Scientist: A phenylalanine on a helix of riboflavin kinase sits among the residues this antibody Fv covers, with a glutamate and several lysines around it.

The target sequence is MGGENIVLDGIVTTGSKEGAFFMSLEPYIIAMKEKLGFTPFKGTLNLKVDNQQAQNFISLLQLITIDGFKKGIKKFGEVKCYPCKIKEIPCAIIIPEFTCYGPDIAEVIAEVNLRKTLSLKDGDKITIEK

The starting heavy-chain and light-chain sequences are VH: QVQLQQPGAEVVKPGASVRLSCKASGYTFTKFTMNWVKQRPGQGLEWIGNIDPESGDINHNEKFKSKATLTADTSSSTAYMQLSSLTSDDSAVYYCARTQKGHFLFFYWGQGTTLTVSS VL: DVQMTQSPASLSVSVGETVTITCRASENIDNDLAWYQQKQGKSPQLLVYAASSLAAGVPSRFSGSGSGTQYSLKINSLQSEDFGSYYCQHDGELPITFGSGTKLEIK

Structure prediction before any mutation:
Amino acid sequence: MGGENIVLDGIVTTGSKEGAFFMSLEPYIIAMKEKLGFTPFKGTLNLKVDNQQAQNFISLLQLITIDGFKKGIKKFGEVKCYPCKIKEIPCAIIIPEFTCYGPDIAEVIAEVNLRKTLSLKDGDKITIEK
Amino acid sequence: QVQLQQPGAEVVKPGASVRLSCKASGYTFTKFTMNWVKQRPGQGLEWIGNIDPESGDINHNEKFKSKATLTADTSSSTAYMQLSSLTSDDSAVYYCARTQKGHFLFFYWGQGTTLTVSS
Amino acid sequence: DVQMTQSPASLSVSVGETVTITCRASENIDNDLAWYQQKQGKSPQLLVYAASSLAAGVPSRFSGSGSGTQYSLKINSLQSEDFGSYYCQHDGELPITFGSGTKLEIK
Repeated sequence: MGGENIVLDGIVTTGSKEGAFFMSLEPYIIAMKEKLGFTPFKGTLNLKVDNQQAQNFISLLQLITIDGFKKGIKKFGEVKCYPCKIKEIPCAIIIPEFTCYGPDIAEVIAEVNLRKTLSLKDGDKITIEK
Repeated sequence: QVQLQQPGAEVVKPGASVRLSCKASGYTFTKFTMNWVKQRPGQGLEWIGNIDPESGDINHNEKFKSKATLTADTSSSTAYMQLSSLTSDDSAVYYCARTQKGHFLFFYWGQGTTLTVSS
Repeated sequence: DVQMTQSPASLSVSVGETVTITCRASENIDNDLAWYQQKQGKSPQLLVYAASSLAAGVPSRFSGSGSGTQYSLKINSLQSEDFGSYYCQHDGELPITFGSGTKLEIK
């Protein structure tokens, strides 16, 4: 059992400024607290990943779907969440319906600011575990 | 890194037309809408309209519908705004600003082009 | 169109003071309100969206509040980098419109 966990390796990269906006929207926050068990920090950790490794890793994770919603002229898509861990910190890989990223970027949310908590900067390597 | 590059200044004669450009880099141009915003000296901001570079769909502020024509060139990742029949009221700083499709929060702005309409 | 009435038009204050800027919409905008800061010679920068949510990297001394037609931006313990112009904006229907602005000047 020891050391055999399937993992996803990534390199920390800068995400778009819009990421924190979506993590601060009340309907998402409430649903994420209820379904994931934590209130997300207002931001994402973005990782450059190998496409095939990411697809394989995500295929092993539980899918939790956060419903989309509308407000006026604005449409907010559903968010697929895949619970995981980084150094025992509860996290989720998210794939928003309207993501602007390709399969080579993994967006990660957690209750804490992962960059500050783990002292990460662009170019650092990190490993996601089941 | 997201960059929206605009020329710093344009000087034109009354009655002429001008085409302002906004060259995008650091992201997939067709995945976002491009907006244009006018700011006259010492005055507030006015939304002119936006274009979805993928579909070519345009939203105009009715105030600017006959003044501004919005286009986008996906091969060069450049958005354009043509302003016609220029008057001194068109002298302003014009910003391009990127938004998510279907959204109107401006996280990324160009530097602005200062347009001077002068005889 | 939704009209945004912003006050005051200008305000002279000292570093360390607390400032409140208000914005009134001509109709209920259901918290579809953002605040922008524009320093002289620079592009606007988003501070607050959805009436009360801070944009990433915005210091906690900024806060937004309000509902319906009445909204406020508060700056606690003003810093020297906070001087400039502030604009509210609604984003719930087209055309989106901005307030007339508040120029925050050093006393």

Colleague: That is target Phe21, numbering each chain sequentially rather than by an antibody scheme. Every structure and binding outcome here is a computed prediction, with no assay behind it.

Scientist: Light-chain Gly92, in CDR-L3, only grazes target Gly72 and Ile73. What does p.Gly92Asn do to the interaction?

Colleague: Nothing notable; the predicted interaction holds, and the starting design remains the current lead. Asn92 grazes the same residues, so its amide seems to find neither a partner nor an obstacle.

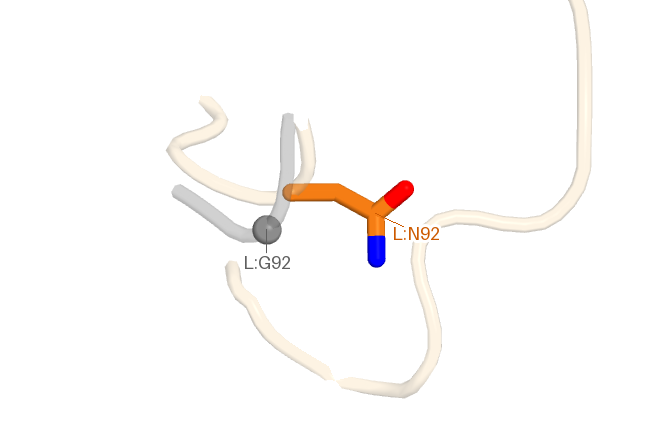
Light-chain p.Gly92Asn, with the old side chain gray and the new one orange; target residues, blue in these close-ups, are too distant to appear here. Dashes in these pictures mark polar contacts in a single prediction; only those that persist from model to model count as bonds in the text.

Scientist: Take light-chain p.Tyr49Phe + p.Asp91Gly + p.Gly92Ala. Framework Tyr49 rests on target Phe21 and hydrogen-bonds to Ser24, Asp91 forms a salt bridge with target Lys74, and Gly92 skims the surface. Is this variant going to bind worse?

Colleague: Yes, far worse in the prediction, so it is dropped. The model cannot place it reliably, leaving no new contacts to read. Losing the hydroxyl, losing the charge or making the loop more flexible could each contribute.

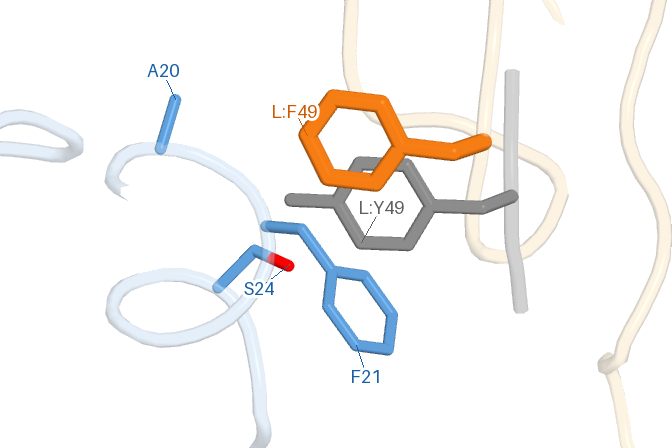
Light-chain p.Tyr49Phe beside target Ala20, Phe21 and Ser24.

Scientist: Consider heavy-chain p.Leu105Ile + p.Phe107Leu with light-chain p.Ser53Ile. In CDR-H3, Leu105 touches target Phe21, and Phe107 lies against Lys17, Glu18 and Phe21. Ser53, in CDR-L2, has no stable contact. Would this bind less well than the current lead?

Colleague: No, about as well by prediction, and the lead stays. Ile105 keeps target Phe21. Leu107 loses it but still touches Lys17 and Glu18, adding a backbone hydrogen bond to Lys17, while light-chain Ile53 reaches target Ser24. These hydrophobic replacements seem tolerated together, though gains could mask losses.

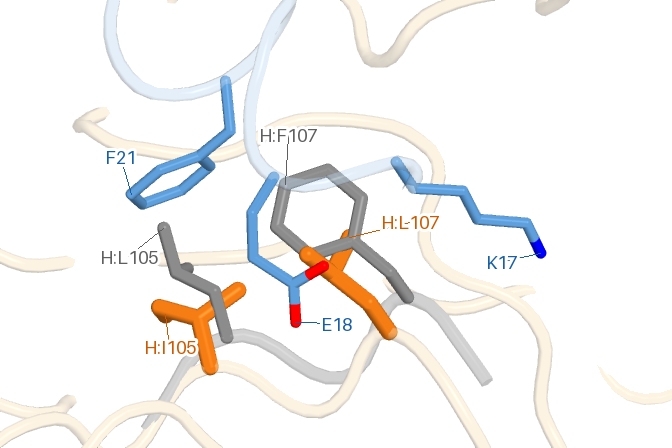
Heavy-chain p.Phe107Leu + p.Leu105Ile with target Lys17, Glu18 and Phe21.

Scientist: Heavy-chain Phe104, also in CDR-H3, leans on target Ile73. Should p.Phe104Tyr be considered a downgrade?

Colleague: No, it is predicted to be a lateral move, and it is not kept. Tyr104 leans on Ile73 too. The ring presumably does the work, with the hydroxyl adding little.

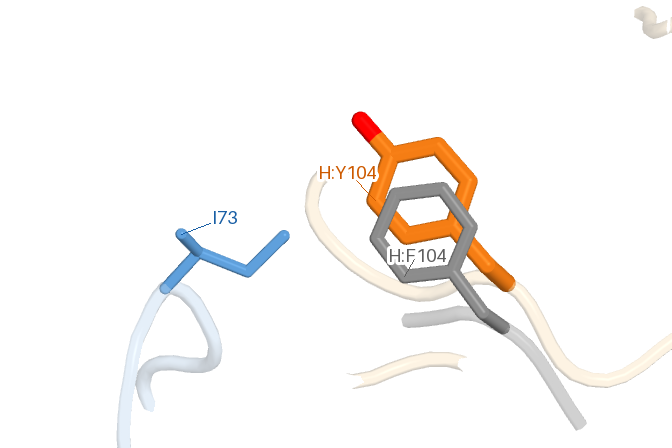
Heavy-chain p.Phe104Tyr next to target Ile73.

Scientist: Light-chain Gly92 sits just within reach of target Gly72 and Ile73. Does p.Gly92Lys reduce the binder's hold?

Colleague: No, the modelled hold is essentially unaffected, and glycine stays. Lys92 merely brushes Ile73. With asparagine and lysine both tolerated, a side chain here probably points mostly into solvent.

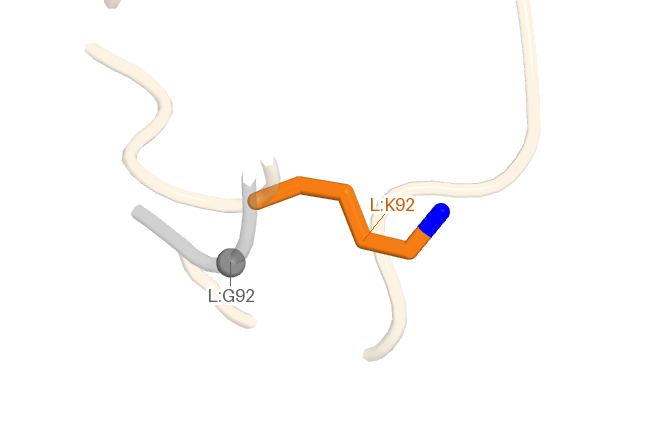
Light-chain p.Gly92Lys, with no target residue near enough to draw.

Scientist: Take heavy-chain p.Phe104Met + p.Phe107Val with light-chain p.Asp91Ala. The phenylalanines cover target Ile73 and the Lys17, Glu18 and Phe21 patch, respectively, and Asp91 pairs with target Lys74. Could this weaken the interaction?

Colleague: Yes, it is expected to weaken it greatly, and the variant is discarded. No dependable binding arrangement emerges. Both variants that remove light-chain Asp91 fare this way, which suggests its salt bridge matters. Neither isolates it, though, and this one also removes two aromatic rings.

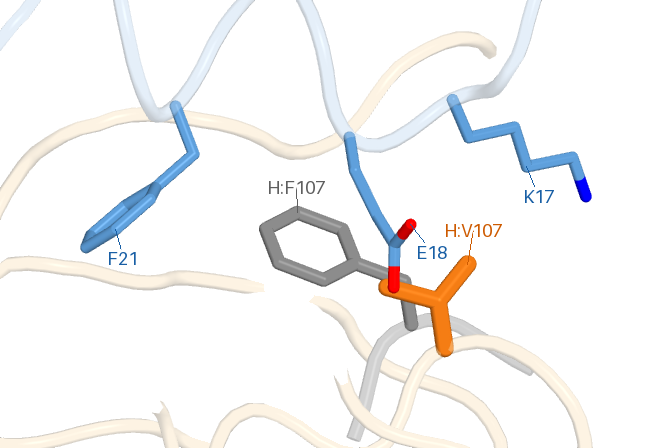
Heavy-chain p.Phe107Val with target Lys17, Glu18 and Phe21.

Scientist: Light-chain Asp30, in CDR-L1, holds target Lys71 through a salt bridge and a backbone hydrogen bond. What does p.Asp30Glu do to the interaction?

Colleague: Little changes in predicted binding, so the lead stands. Glu30 keeps the hydrogen bond but loses the salt bridge. That pairing may be dispensable because light-chain Asp32 also engages Lys71 in the starting design.

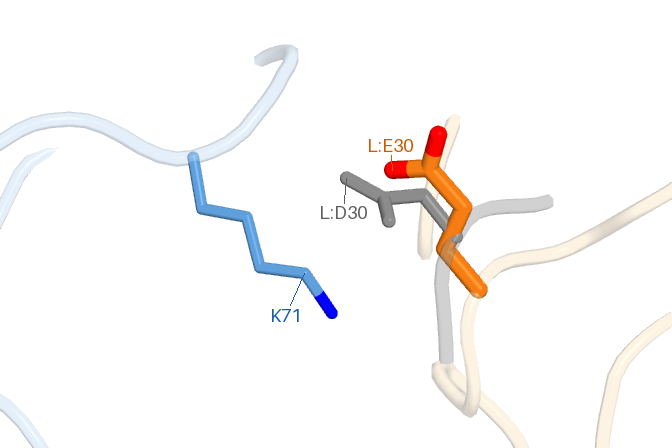
Light-chain p.Asp30Glu near target Lys71.

Scientist: Heavy-chain His103, in CDR-H3, nestles against target Lys74 and Phe76 and hydrogen-bonds to the backbone of Lys75. Is the p.His103Ile variant going to bind worse?

Colleague: No, it is predicted to bind better, and it becomes the current lead. Ile103 gives up the hydrogen bond, keeps Lys74 and Phe76, and reaches target Phe21. Aromatic rings and a lysine's hydrocarbon stem make a greasy recess, which plausibly suits a compact hydrophobic group better than a polar ring.

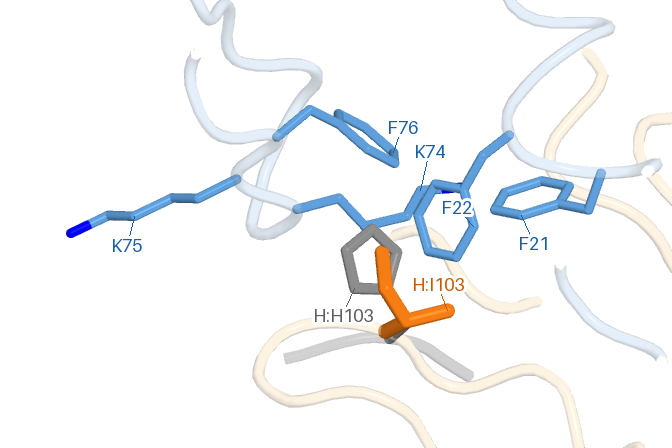
Heavy-chain p.His103Ile among target Phe21, Phe22, Lys74, Lys75 and Phe76.

Scientist: Heavy-chain Phe32, in CDR-H1, touches target Cys100. Would p.Phe32Arg bind less well than the current lead?

Colleague: No, it should bind better according to the model, and it joins p.His103Ile in the lead. Arg32 still touches Cys100, while forming a salt bridge with target Glu18 and a hydrogen bond to the backbone of target Phe98. Heavy-chain Tyr27 and Thr28 also engage Cys100, although heavy-chain Gln100 loses contact with Glu18. Arginine's long stem and charged tip likely link the target's helix and loop in a way phenylalanine cannot.

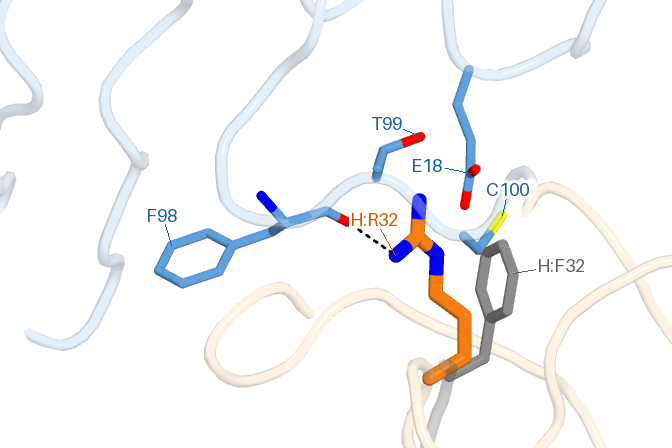
Heavy-chain p.Phe32Arg with target Glu18, Phe98, Thr99 and Cys100.

Scientist: In this lead, heavy-chain Ile103 sits against target Lys74 and Phe76. Is p.Ile103Phe a downgrade?

Colleague: Yes, a large predicted downgrade, so isoleucine stays. Phe103 touches target Phe21, Phe22 and Lys74 but loses Phe76. The bulky, flat ring probably cannot seat itself as isoleucine does, so hydrophobicity alone seems insufficient.

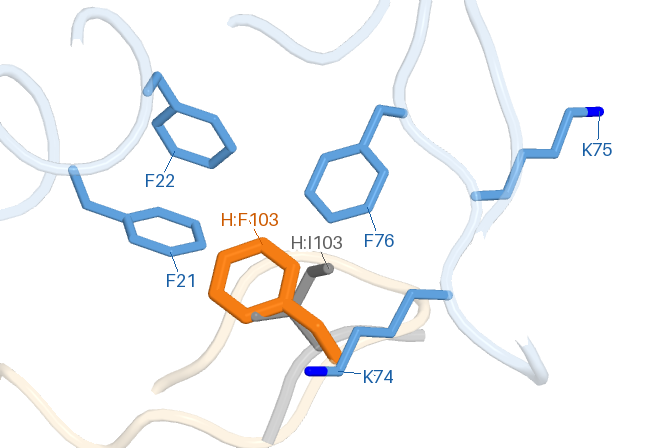
Heavy-chain p.Ile103Phe among target Phe21, Phe22, Lys74, Lys75 and Phe76.

Scientist: Light-chain Ser53 makes no lasting contact with the target. Does p.Ser53Glu reduce the hold?

Colleague: No, the computed hold is about the same, and serine is retained. Glu53 does form a salt bridge with target Lys42. An exposed pair at the rim may barely repay the cost of displacing water from its charges.

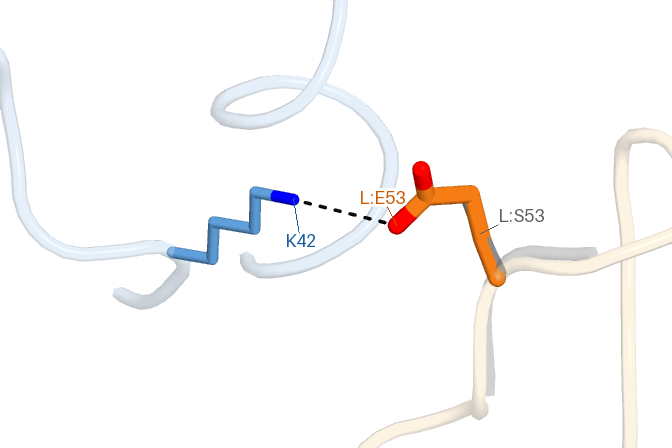
Light-chain p.Ser53Glu beside target Lys42.

Scientist: Consider heavy-chain p.Thr28Ile + p.Thr99Asp with light-chain p.Leu94Glu. Thr28, in CDR-H1, hydrogen-bonds to the backbone of target Cys100. Thr99, in CDR-H3, has no persistent contact, and Leu94, in CDR-L3, touches target Ile73. Could this weaken the interaction?

Colleague: Unlikely; it is predicted to strengthen it, and all three mutations enter the lead. Ile28 keeps the backbone-to-backbone bond, loses threonine's side-chain bond, and lies against target Cys100 and Tyr101. Neither Asp99 nor Glu94 steadily touches the target.

Elsewhere, heavy-chain Ile103 regains target Phe21, and both it and light-chain Asp91 gain backbone hydrogen bonds to target Lys74. Light-chain Asp30 loses its hydrogen bond to Lys71, and Asp32 its salt bridge with Lys74. The hydrophobic contact at Ile28 is a plausible contributor, but no variant separates the three mutations.

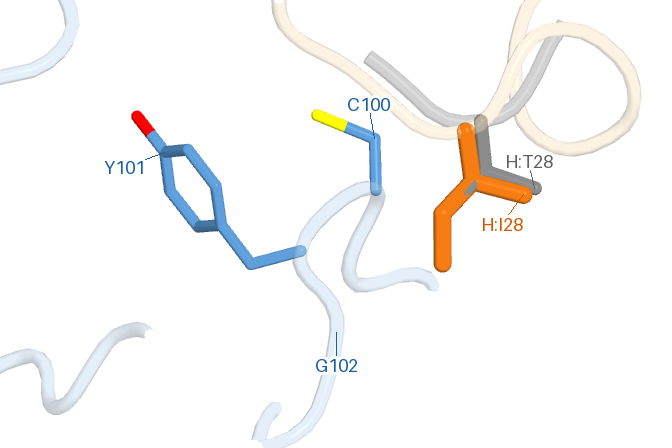
Heavy-chain p.Thr28Ile with target Cys100, Tyr101 and Gly102.

Scientist: Heavy-chain Leu105 presses against target Phe21. What does p.Leu105Ala do to the interaction?

Colleague: It sharply loosens the predicted interaction, so leucine stays. Ala105 makes no stable contact, and the binder shifts. Heavy-chain Tyr27 and Ile28 leave target Cys100, while heavy-chain Lys101 meets target Phe98 and Ile103 meets Glu18 and Phe22. Since isoleucine keeps the Phe21 contact in an earlier variant, a sizeable hydrophobic group here probably helps position the whole binder.

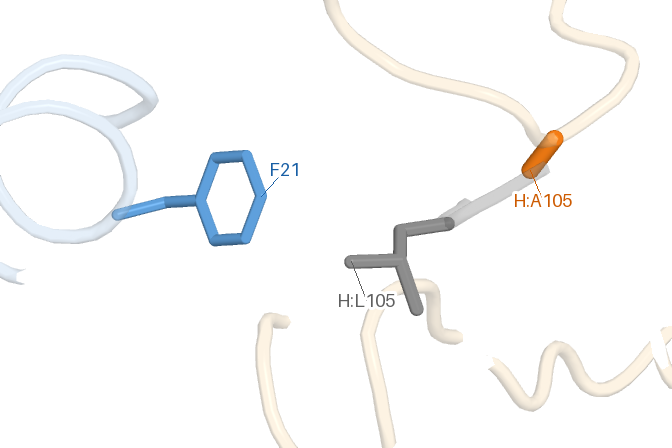
Heavy-chain p.Leu105Ala near target Phe21.

Scientist: Take heavy-chain p.Arg32His + p.Ile103Leu with light-chain p.Tyr49Met. Arg32 engages target Glu18, Phe98 and Cys100. Ile103 contacts Phe21, Lys74 and Phe76, and Tyr49 contacts Phe21 and Ser24. Is this variant going to bind worse?

Colleague: Yes, much worse in the model, and the lead is unchanged. His32 retains only Cys100. Leu103 trades Phe21 for Phe22 and loses the backbone bond to Lys74, while Met49 keeps Phe21 but loses the Ser24 bond. Heavy-chain Phe107 also leaves Phe21, and light-chain Asp91 loses its backbone bond to Lys74. Light-chain Asp30 and Asp32 recover contacts with target lysines, apparently without compensating. The blame cannot be assigned to any single mutation.

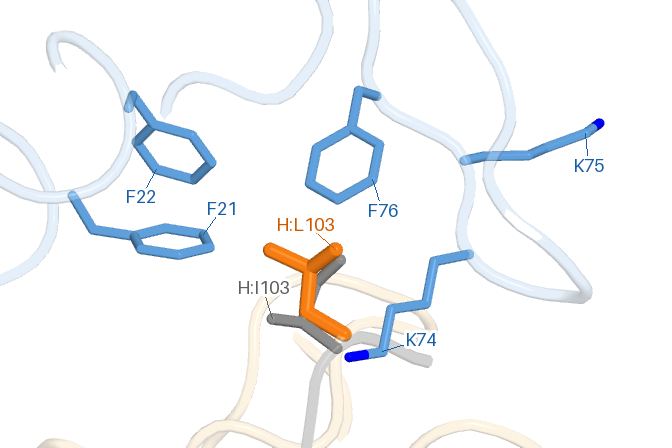
Heavy-chain p.Ile103Leu among target Phe21, Phe22, Lys74, Lys75 and Phe76.

Scientist: Which design comes out best overall?

Colleague: The one carrying heavy-chain p.Thr28Ile + p.Phe32Arg + p.Thr99Asp + p.His103Ile and light-chain p.Leu94Glu. It is predicted to bind far better than the start, with a confidently modelled interface.

Its sequences are VH: QVQLQQPGAEVVKPGASVRLSCKASGYIFTKRTMNWVKQRPGQGLEWIGNIDPESGDINHNEKFKSKATLTADTSSSTAYMQLSSLTSDDSAVYYCARDQKGIFLFFYWGQGTTLTVSS VL: DVQMTQSPASLSVSVGETVTITCRASENIDNDLAWYQQKQGKSPQLLVYAASSLAAGVPSRFSGSGSGTQYSLKINSLQSEDFGSYYCQHDGEEPITFGSGTKLEIK

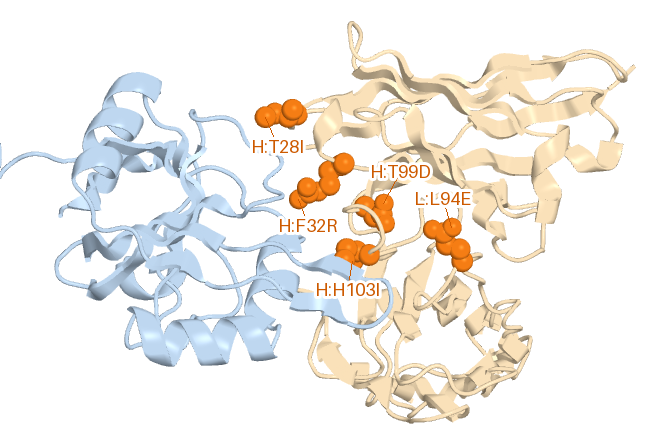
The final complex, with the target pale blue, the binder pale orange and side chains that differ from the start as orange spheres.

Scientist: What does this target want from a binder?

Colleague: The predictions favor well-fitted hydrophobic side chains around target Phe21: a substantial one at heavy-chain 105, and isoleucine at 103, which also reaches Lys74 and Phe76. They favor arginine at heavy-chain 32, joining heavy-chain Arg98 at target Glu18 and bonding to the backbone of target Phe98. Isoleucine at heavy-chain 28, against target Cys100 and Tyr101, is supported only in combination.

The best design also retains heavy-chain Phe104 on target Ile73, and Phe107 and Tyr108 against Lys17 and Glu18. Light-chain Asp91, paired with target Lys74, and Tyr49, at Phe21 and Ser24, look worth preserving, though neither is changed alone.

The predictions argue against phenylalanine at heavy-chain 103, alanine at 105, and stripping several established contacts together. They show little reward for the mutations tried individually at light-chain 30, 53 and 92, even when one adds a salt bridge.